# Nanobody variants against a bacterial DUF6922 domain-containing protein

This site on a bacterial DUF6922 domain-containing protein mixes aromatic and aliphatic side chains with charges of both signs and exposed loop backbone. A binder has to cover the nonpolar surface while leaving polar groups either paired or in water. Every structure and outcome here is computed by a predictive model, and nothing is measured in an assay.

Target sequence: MKKTMKLPRSLKPIFWSNNLNHLNIYKNKNYIIHQILIYGTMVDIRWLFKTYSKKEIIGVFVNKPSKNYPAEVYHFIKNYLLNLKNLELEADKYVTSVSGPVRQRASRSF

Starting nanobody (VHH): QLQLVESGGGLVQPGGSLRLSCEASGFTSGVLFEGWYRQAPGKQRELVAYIYRGFVIAYADSVKGRFTISRDNAKNTVYLQMNSLRPEDTAIYYCAKLLRLPGGGFERYWGKGTPVTVSS

Modelled complex:
Amino acid sequence: MKKTMKLPRSLKPIFWSNNLNHLNIYKNKNYIIHQILIYGTMVDIRWLFKTYSKKEIIGVFVNKPSKNYPAEVYHFIKNYLLNLKNLELEADKYVTSVSGPVRQRASRSF
Amino acid sequence: QLQLVESGGGLVQPGGSLRLSCEASGFTSGVLFEGWYRQAPGKQRELVAYIYRGFVIAYADSVKGRFTISRDNAKNTVYLQMNSLRPEDTAIYYCAKLLRLPGGGFERYWGKGTPVTVSS
């Protein structure tokens, strides 16, 4: 039995201030998949593939895009993690055009 | 405090080679991606090559087989060896690092850029 009733505590940083106890792997599938693909460590990504099938993860990534990816993360996820190099996707539906969710904090202390 | 300093750009003939260097200082932890972007006049800045978590190397399709990214950990320096240069490689090349923040999110740091011109 895949134990999906409780998300591991190690996922807390990925979901930021969201209450981890309120997330459900069935109801929040698209959100959970994108958040882990964008922000997860390799341990978190391994959990993701144990929780959802590769087909489900690819299905969400391709058919339910989220415009929150840094360019490097999008490139890595699409081409290396999911092996979708030969699939044409609209990068503009995934990649933030500027430092949207990706924050440029190096110079903000001025 | 955090700095990325590119060097090695210049003018080169088609078919020539250049090696770019990016020396980093002040970075302590959390580097997820490091590598190179480029921006030609009138175009958006595009990803050229990166090293993910110090070991996965990737390239844009337009530079595969011609460019090689590498890292010298002792010098905290990332290199981009550019061979078989073409006029369409003409751009300002930017070193970049993407840091994963402890509380979530990312911060990207840029160098000032080093211009590369490939022209006969």
């Amino acid at each position: 039995m895949k134990k999906t009733m409780k998300l591991p505590r190690s996922l807390k940083p990925i979901f930021w201030s969201n209450n981890l106890n309120h997330l459900n792997i069935y109801k929040n599938k698209n959100y959970i998949i994108h958040q882990i693909l964008i922000y997860g460590t390799m341990v978190d990504i391994r959990w993701l593939f144990k929780t959802y099938s590769k087909k489900e993860i690819i299905g969400v990534f391709v058919n339910k895009p989220s415009k929150n990816y840094p360019a490097e993360v999008y490139h890595f996820i699409k081409n290396y993690l999911l092996n979708l190099k030969n699939l044409e996707l609209e990068a503009d539906k995934y990649v933030t055009s500027v430092s949207g969710p990706v924050r440029q904090r190096a110079s903000r202390s001025f | 405090q955090l700095q990325l300093v590119e060097s090695g750009g210049g003018l080169v003939q088609p078919g020539g080679s250049l090696r770019l260097s990016c020396e980093a200082s002040g970075f302590t932890s959390g580097v997820l991606f490091e590598g190179w972007y480029r921006q030609a006049p009138g175009k958006q800045r595009e990803l050229v090559a990166y090293i993910y978590r110090g070991f996965v190397i990737a390239y844009a399709d337009s530079v595969k087989g011609r460019f090689t990214i590498s890292r010298d950990n002792a010098k905290n320096t990332v290199y981009l060896q550019m061979n078989s240069l073409r006029p369409e490689d003409t751009a300002i090349y930017y070193c970049a690092k993407l840091l994963r923040l402890p509380g979530g999110g990312f911060e990207r740091y840029w160098g000032k850029g080093t211009p590369v011109t490939v022209s006969s």

Numbering is sequential along each chain and follows no antibody scheme. Each round makes one edit to the reference, the best design so far.

Round 1. G103D, in CDR3, brings no predicted change. The binder's Gly103 makes a backbone hydrogen bond to target Trp16, which aspartate trades for salt bridges to target Arg103 and Arg105. The exchange appears roughly even, and the starting design remains the reference.

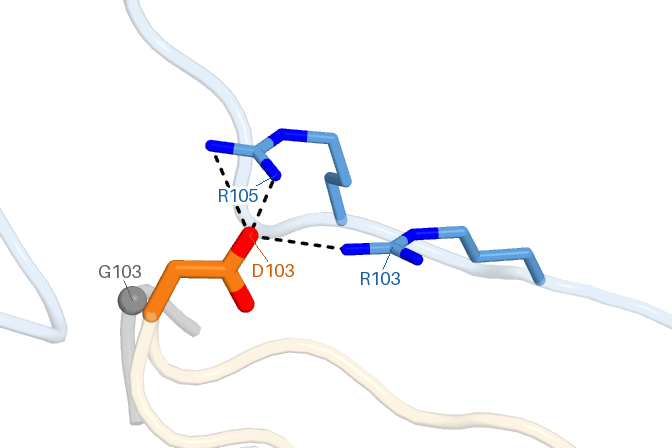
G103D is shown with target Arg103 and Arg105, with the old residue in gray, the new side chain in orange and the target's residues in blue. Only one of the repeated predictions is pictured each time, with dashes for its possible hydrogen bonds; the discussion ignores those that don't recur across predictions.

Round 2. G103Y leaves the design about as likely to bind, by the model. The backbone hydrogen bond to target Trp16 disappears, and the ring only grazes target Pro13 and Trp16. A new salt bridge from binder Glu107 to target Arg105 may compensate. Glycine stays.

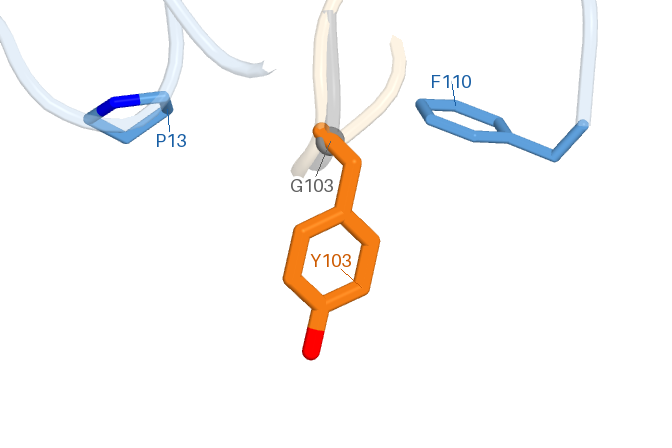
G103Y is shown with target Pro13 and Phe110.

Round 3. F55E, in CDR2, is a predicted gain and becomes the reference. Phenylalanine has no consistent partner, whereas glutamate lies against target Met42 and forms a salt bridge with target Arg46. The pose shifts: binder Tyr52 reaches target Val73, and binder Arg53 hydrogen-bonds to the target backbone at Leu37 and Ile38, while binder Phe33 and Phe106 lose some packing. The benefit could come from the new contacts or from removing an unhelpful ring.

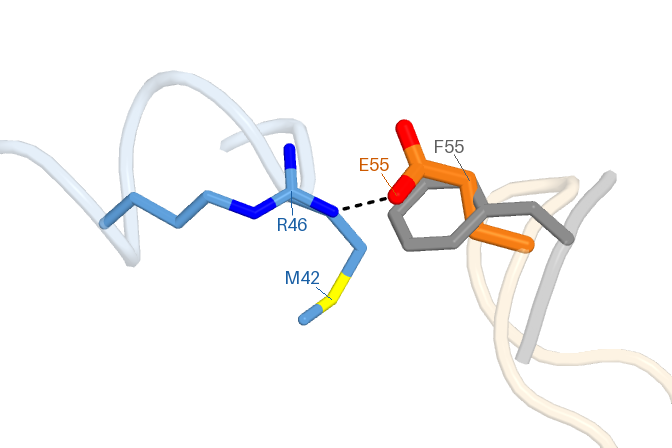
F55E is shown with target Met42 and Arg46, the old binder superimposed on the new pose.

Round 4. With L32V, in CDR1, the design is expected to be a stronger binder, and the edit is carried forward. Leucine skims target Ile38 and Tyr39, and valine is just as marginal against target Val73. Binder Arg53 loses contacts with target Leu37 and Met42. These changes do not explain the gain.

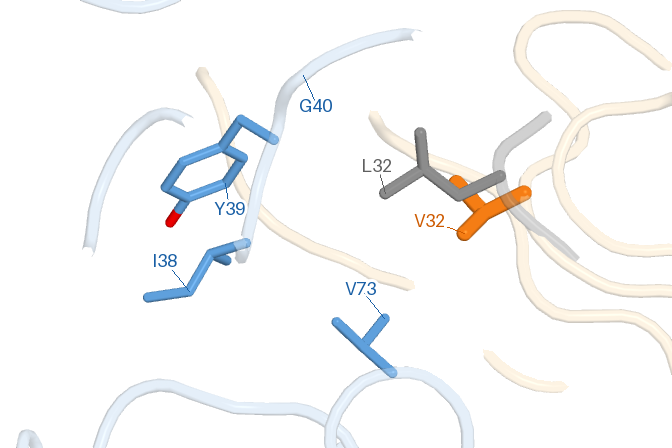
L32V is shown with target Ile38, Tyr39, Gly40 and Val73.

Round 5. Y50T, in CDR2, gives a predicted loss. Tyrosine hydrogen-bonds to target His75 and rests against His75, Phe76 and Tyr80, an aromatic patch where threonine scarcely reaches Phe76. Binder Tyr37 also lets go of target Glu72, and binder Leu47 of target His75. Extra contacts from binder Arg53 apparently cannot make up for this, so tyrosine stays.

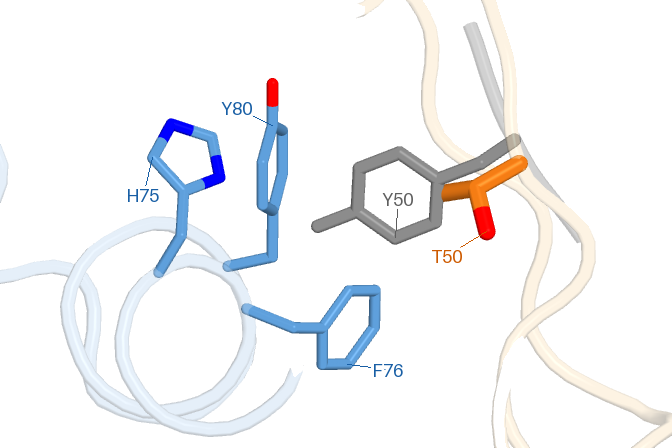
Y50T is shown with target His75, Phe76 and Tyr80.

Round 6. G103L makes no clear difference to predicted binding and is not kept. In this reference the binder's glycine only brushes target Trp16, and leucine does no more despite its larger nonpolar surface.

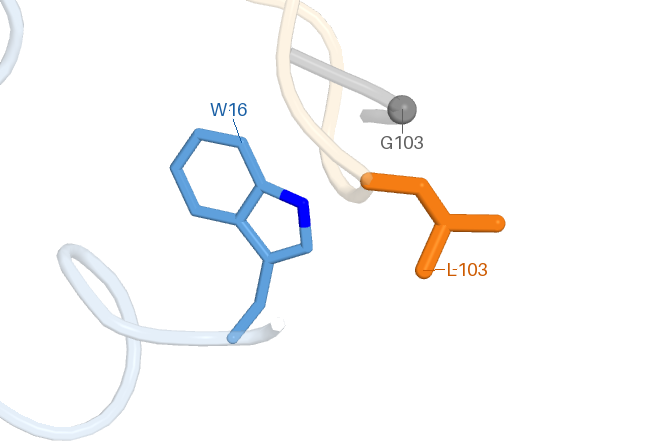
G103L is shown with target Trp16.

Round 7. E55W makes the design less likely to bind, by the model. Tryptophan gives up the salt bridge to target Arg46 and most of the contact with target Met42, though binder Arg53 and Gly105 gain hydrogen bonds to target Tyr39. As with phenylalanine, a bulky ring seems poorly suited here. Glutamate stays.

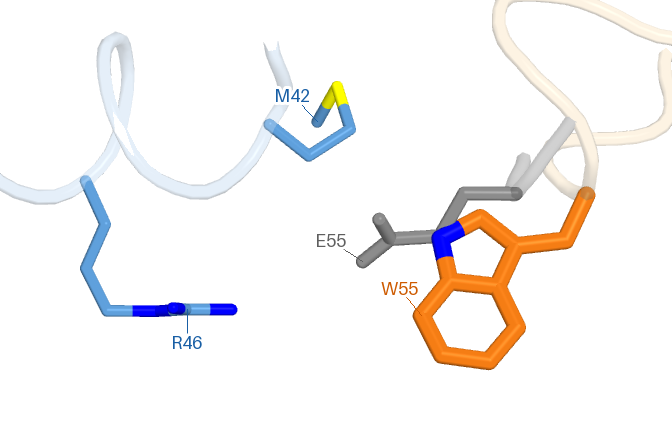
E55W is shown with target Met42 and Arg46.

Round 8. R100I, in CDR3, is predicted to be neutral. Isoleucine keeps arginine's packing against target Tyr39 but cannot hydrogen-bond to the backbone of target Pro13. New hydrogen bonds from binder Arg53 and Gly105 to target Tyr39 may offset that. The reference stands.

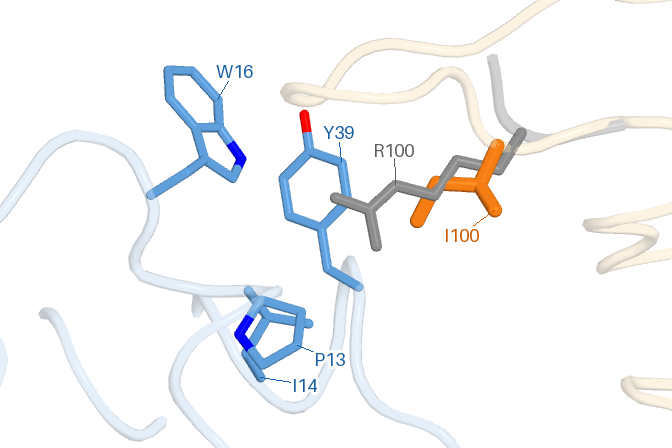
R100I is shown with target Pro13, Ile14, Trp16 and Tyr39.

Round 9. With G103T, expected binding stays level, and glycine is retained. Threonine makes no lasting contact with the target, but glycine's glancing touch on target Trp16 is probably little to lose.

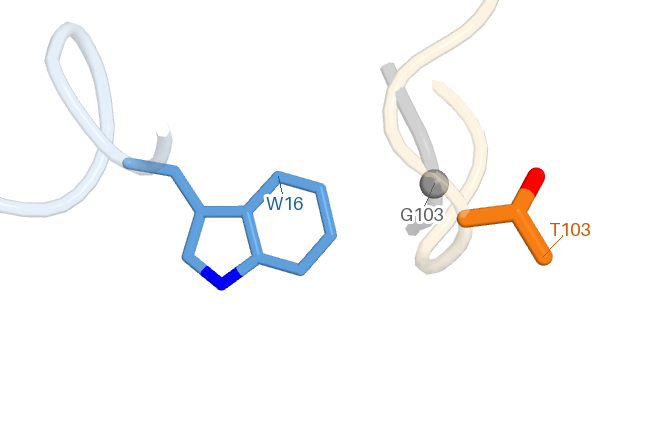
G103T is shown with target Trp16.

Round 10. G103P makes the design more likely to bind, by the model, and it becomes the reference. Proline settles against target Trp16, which glycine only grazes. Proline rings often pack well against aromatic side chains, and they also restrict the backbone. Either effect could explain a gain that the other substitutions here do not deliver.

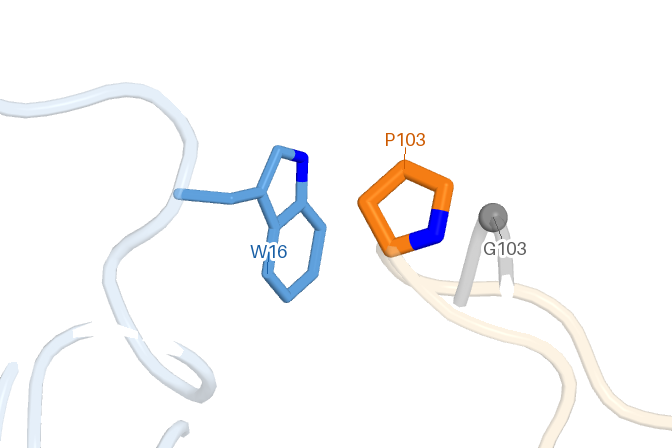
G103P is shown with target Trp16.

Round 11. E107K, in CDR3, yields neither a predicted gain nor a loss, and is set aside. Glutamate leans on target Pro101, while lysine finds no stable partner, and binder Tyr109 loses its own contact with that proline. Tolerance of a charge reversal suggests that this part of the interface contributes little.

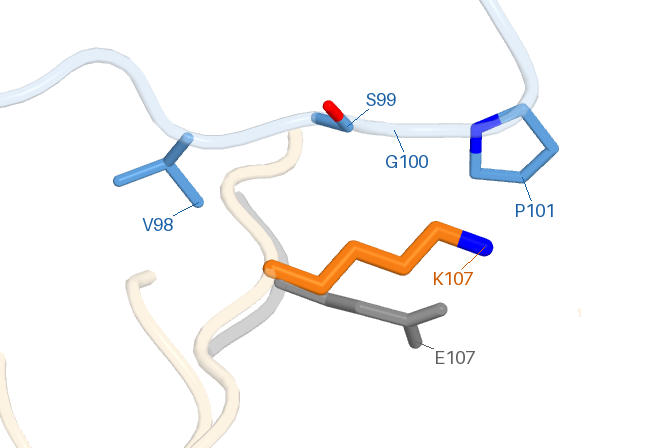
E107K is shown with target Val98, Ser99, Gly100 and Pro101.

Round 12. The Y50I variant is expected to be a weaker binder and is dropped. Isoleucine still packs against target Phe76 but loses target His75 and Tyr80, including the hydrogen bond. Binder Tyr37 and Leu47 lose the same contacts as with threonine, while binder Glu107 picks up target Arg105. Hydrophobicity alone seems unable to replace tyrosine's ring and hydroxyl.

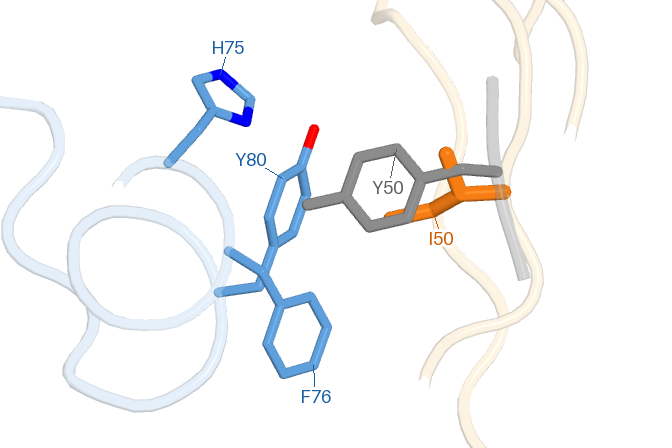
Y50I is shown with target His75, Phe76 and Tyr80.

Round 13. E55T leaves predicted binding about where it is, so glutamate stays. Threonine has no salt bridge to target Arg46 and only light contact with target Met42. This suggests that the gain from F55E owes more to removing the aromatic ring than to adding the charge.

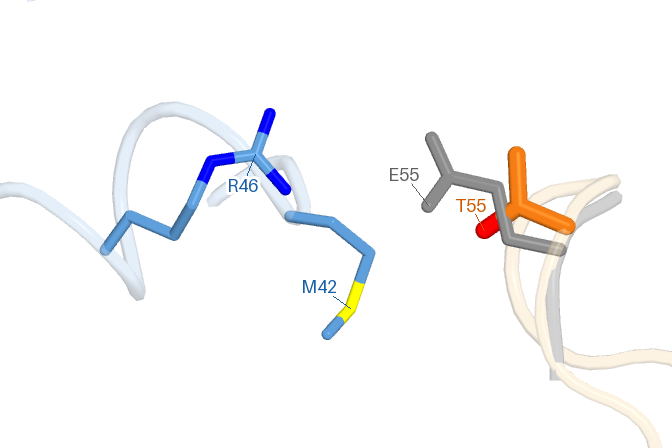
E55T is shown with target Met42 and Arg46.

Round 14. F33Y, in CDR1, is neutral by the model and is not adopted. Both rings lie against target Glu72. Binder Val56 gains contact with target Tyr80, and binder Leu98 with target Glu72 and Val98, while binder Tyr37 and Leu47 lose their partners. Those same framework contacts vanish in rounds 5 and 12, so the losses there probably stem mainly from binder Tyr50's own contacts.

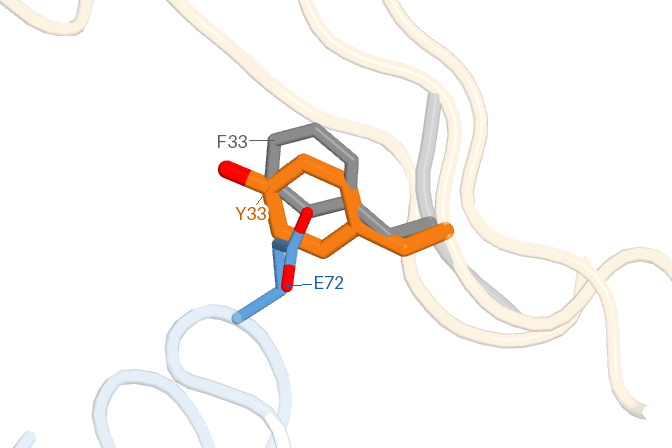
F33Y is shown with target Glu72.

Round 15. The Y52F variant, edited in CDR2, is expected to bind about as well as the reference, which stands. Either ring covers target Met42, Val73 and Phe76, so the hydroxyl appears dispensable. Added contacts from binder Arg53 and Glu107 bring no evident benefit.

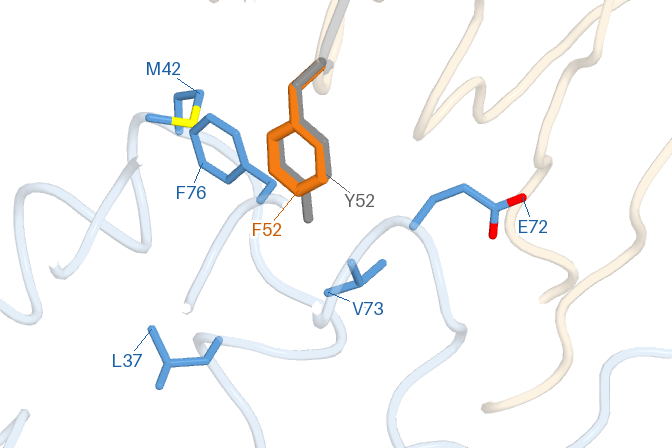
Y52F is shown with target Leu37, Met42, Glu72, Val73 and Phe76.

Round 16. F106L, in CDR3, causes a large predicted loss and is discarded. Phenylalanine spans target Ile38, Tyr39, Pro70 and Val98, of which leucine reaches only Tyr39 and Pro70. The pose moves, and binder Tyr52, Arg100 and Arg108 lose contacts with target Met42, Pro13 and Val98, respectively. The broad ring probably fills a hydrophobic patch and helps seat the whole binder.

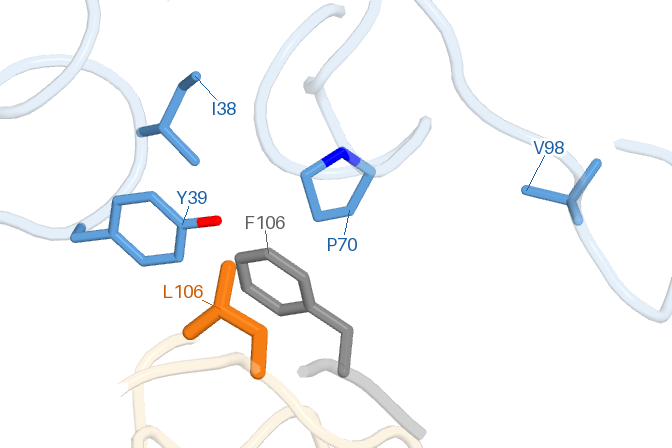
F106L is shown with target Ile38, Tyr39, Pro70 and Val98.

Round 17. R100L has little predicted effect, and arginine stays. Leucine keeps the packing against target Tyr39 but drops the hydrogen bonds to the target backbone at Pro13 and Tyr39. Binder Gly104 also loses its bond to target Tyr39, while binder Arg53 gains one. As with isoleucine, nonpolar contact seems sufficient.

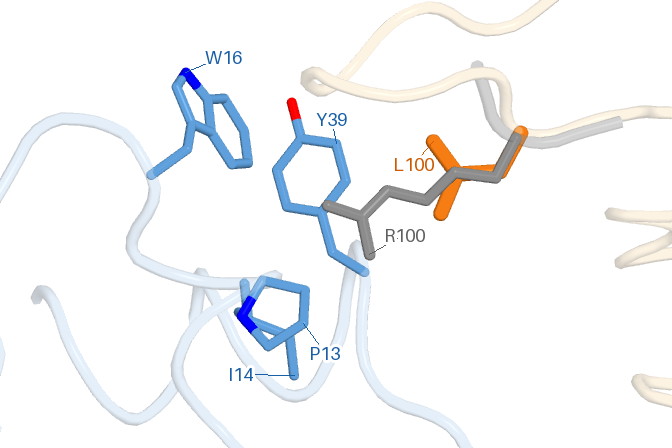
R100L is shown with target Pro13, Ile14, Trp16 and Tyr39.

Round 18. After E107W the design is about as likely to bind, by the model, and the reference is unchanged. Contact moves from target Pro101 to Ser99 and Gly100. Binder Tyr109 leaves target Pro101 as binder Leu98 meets target Val98, which looks like an even trade along this loop.

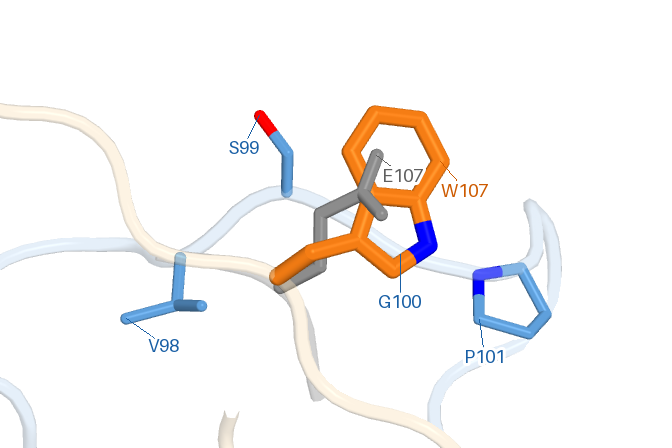
E107W is shown with target Val98, Ser99, Gly100 and Pro101.

Round 19. With R108W, in CDR3, the design is expected to be a much weaker binder, so arginine stays. Arginine forms a salt bridge with target Glu72 and both packs against target Val98 and hydrogen-bonds to its backbone. Tryptophan lies against target Glu72, Ser99 and Gly100 with neither polar interaction, and binder Leu47 and Tyr50 lose hold of target His75. Covering a carboxylate while removing its counter-charge is a plausible cause, along with that wider disruption.

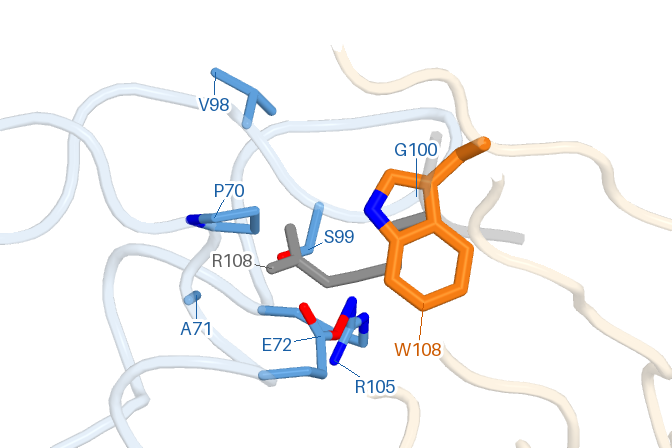
R108W is shown with target Pro70, Ala71, Glu72, Val98, Ser99, Gly100 and Arg105.

The best design overall is the reference from round 10, carrying L32V, F55E and G103P. It is expected to be a much stronger binder than the start, and its interface is predicted with confidence.

Final sequence: QLQLVESGGGLVQPGGSLRLSCEASGFTSGVVFEGWYRQAPGKQRELVAYIYRGEVIAYADSVKGRFTISRDNAKNTVYLQMNSLRPEDTAIYYCAKLLRLPPGGFERYWGKGTPVTVSS

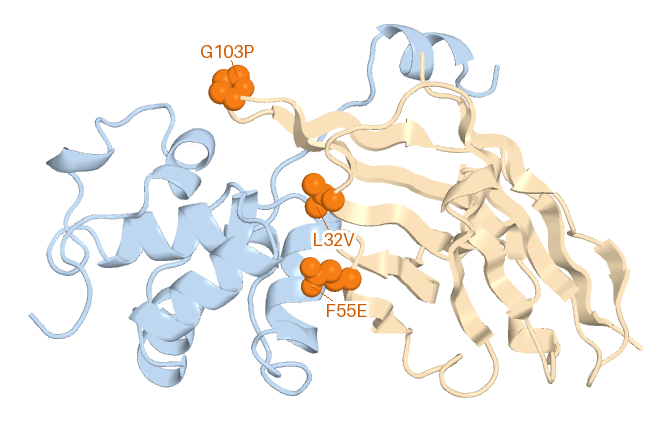
The whole final complex is shown with the target in pale blue, the binder in pale orange and the side chains that differ from the start as orange spheres.

Among the positions tested, the predictions favor three binder residues as anchors. Phe106 supplies a broad ring for target Ile38, Tyr39, Pro70 and Val98. Arg108 supplies a long, positive side chain for target Glu72 and the backbone of Val98. Tyr50 supplies a hydrogen-bonding aromatic for target His75, Phe76 and Tyr80.

Around these anchors, the model prefers proline at binder position 103, against target Trp16, and a polar, nonaromatic side chain such as glutamate or threonine at 55. It also prefers valine to leucine at 32, for no clear reason. Binder positions 33 and 52 accept phenylalanine or tyrosine, 100 accepts arginine, isoleucine or leucine, and 107 tolerates changes in charge and size. The predictions favor avoiding smaller, nonaromatic replacements at 50 and 106, bulky rings at 55, and an aromatic in place of the charge at 108.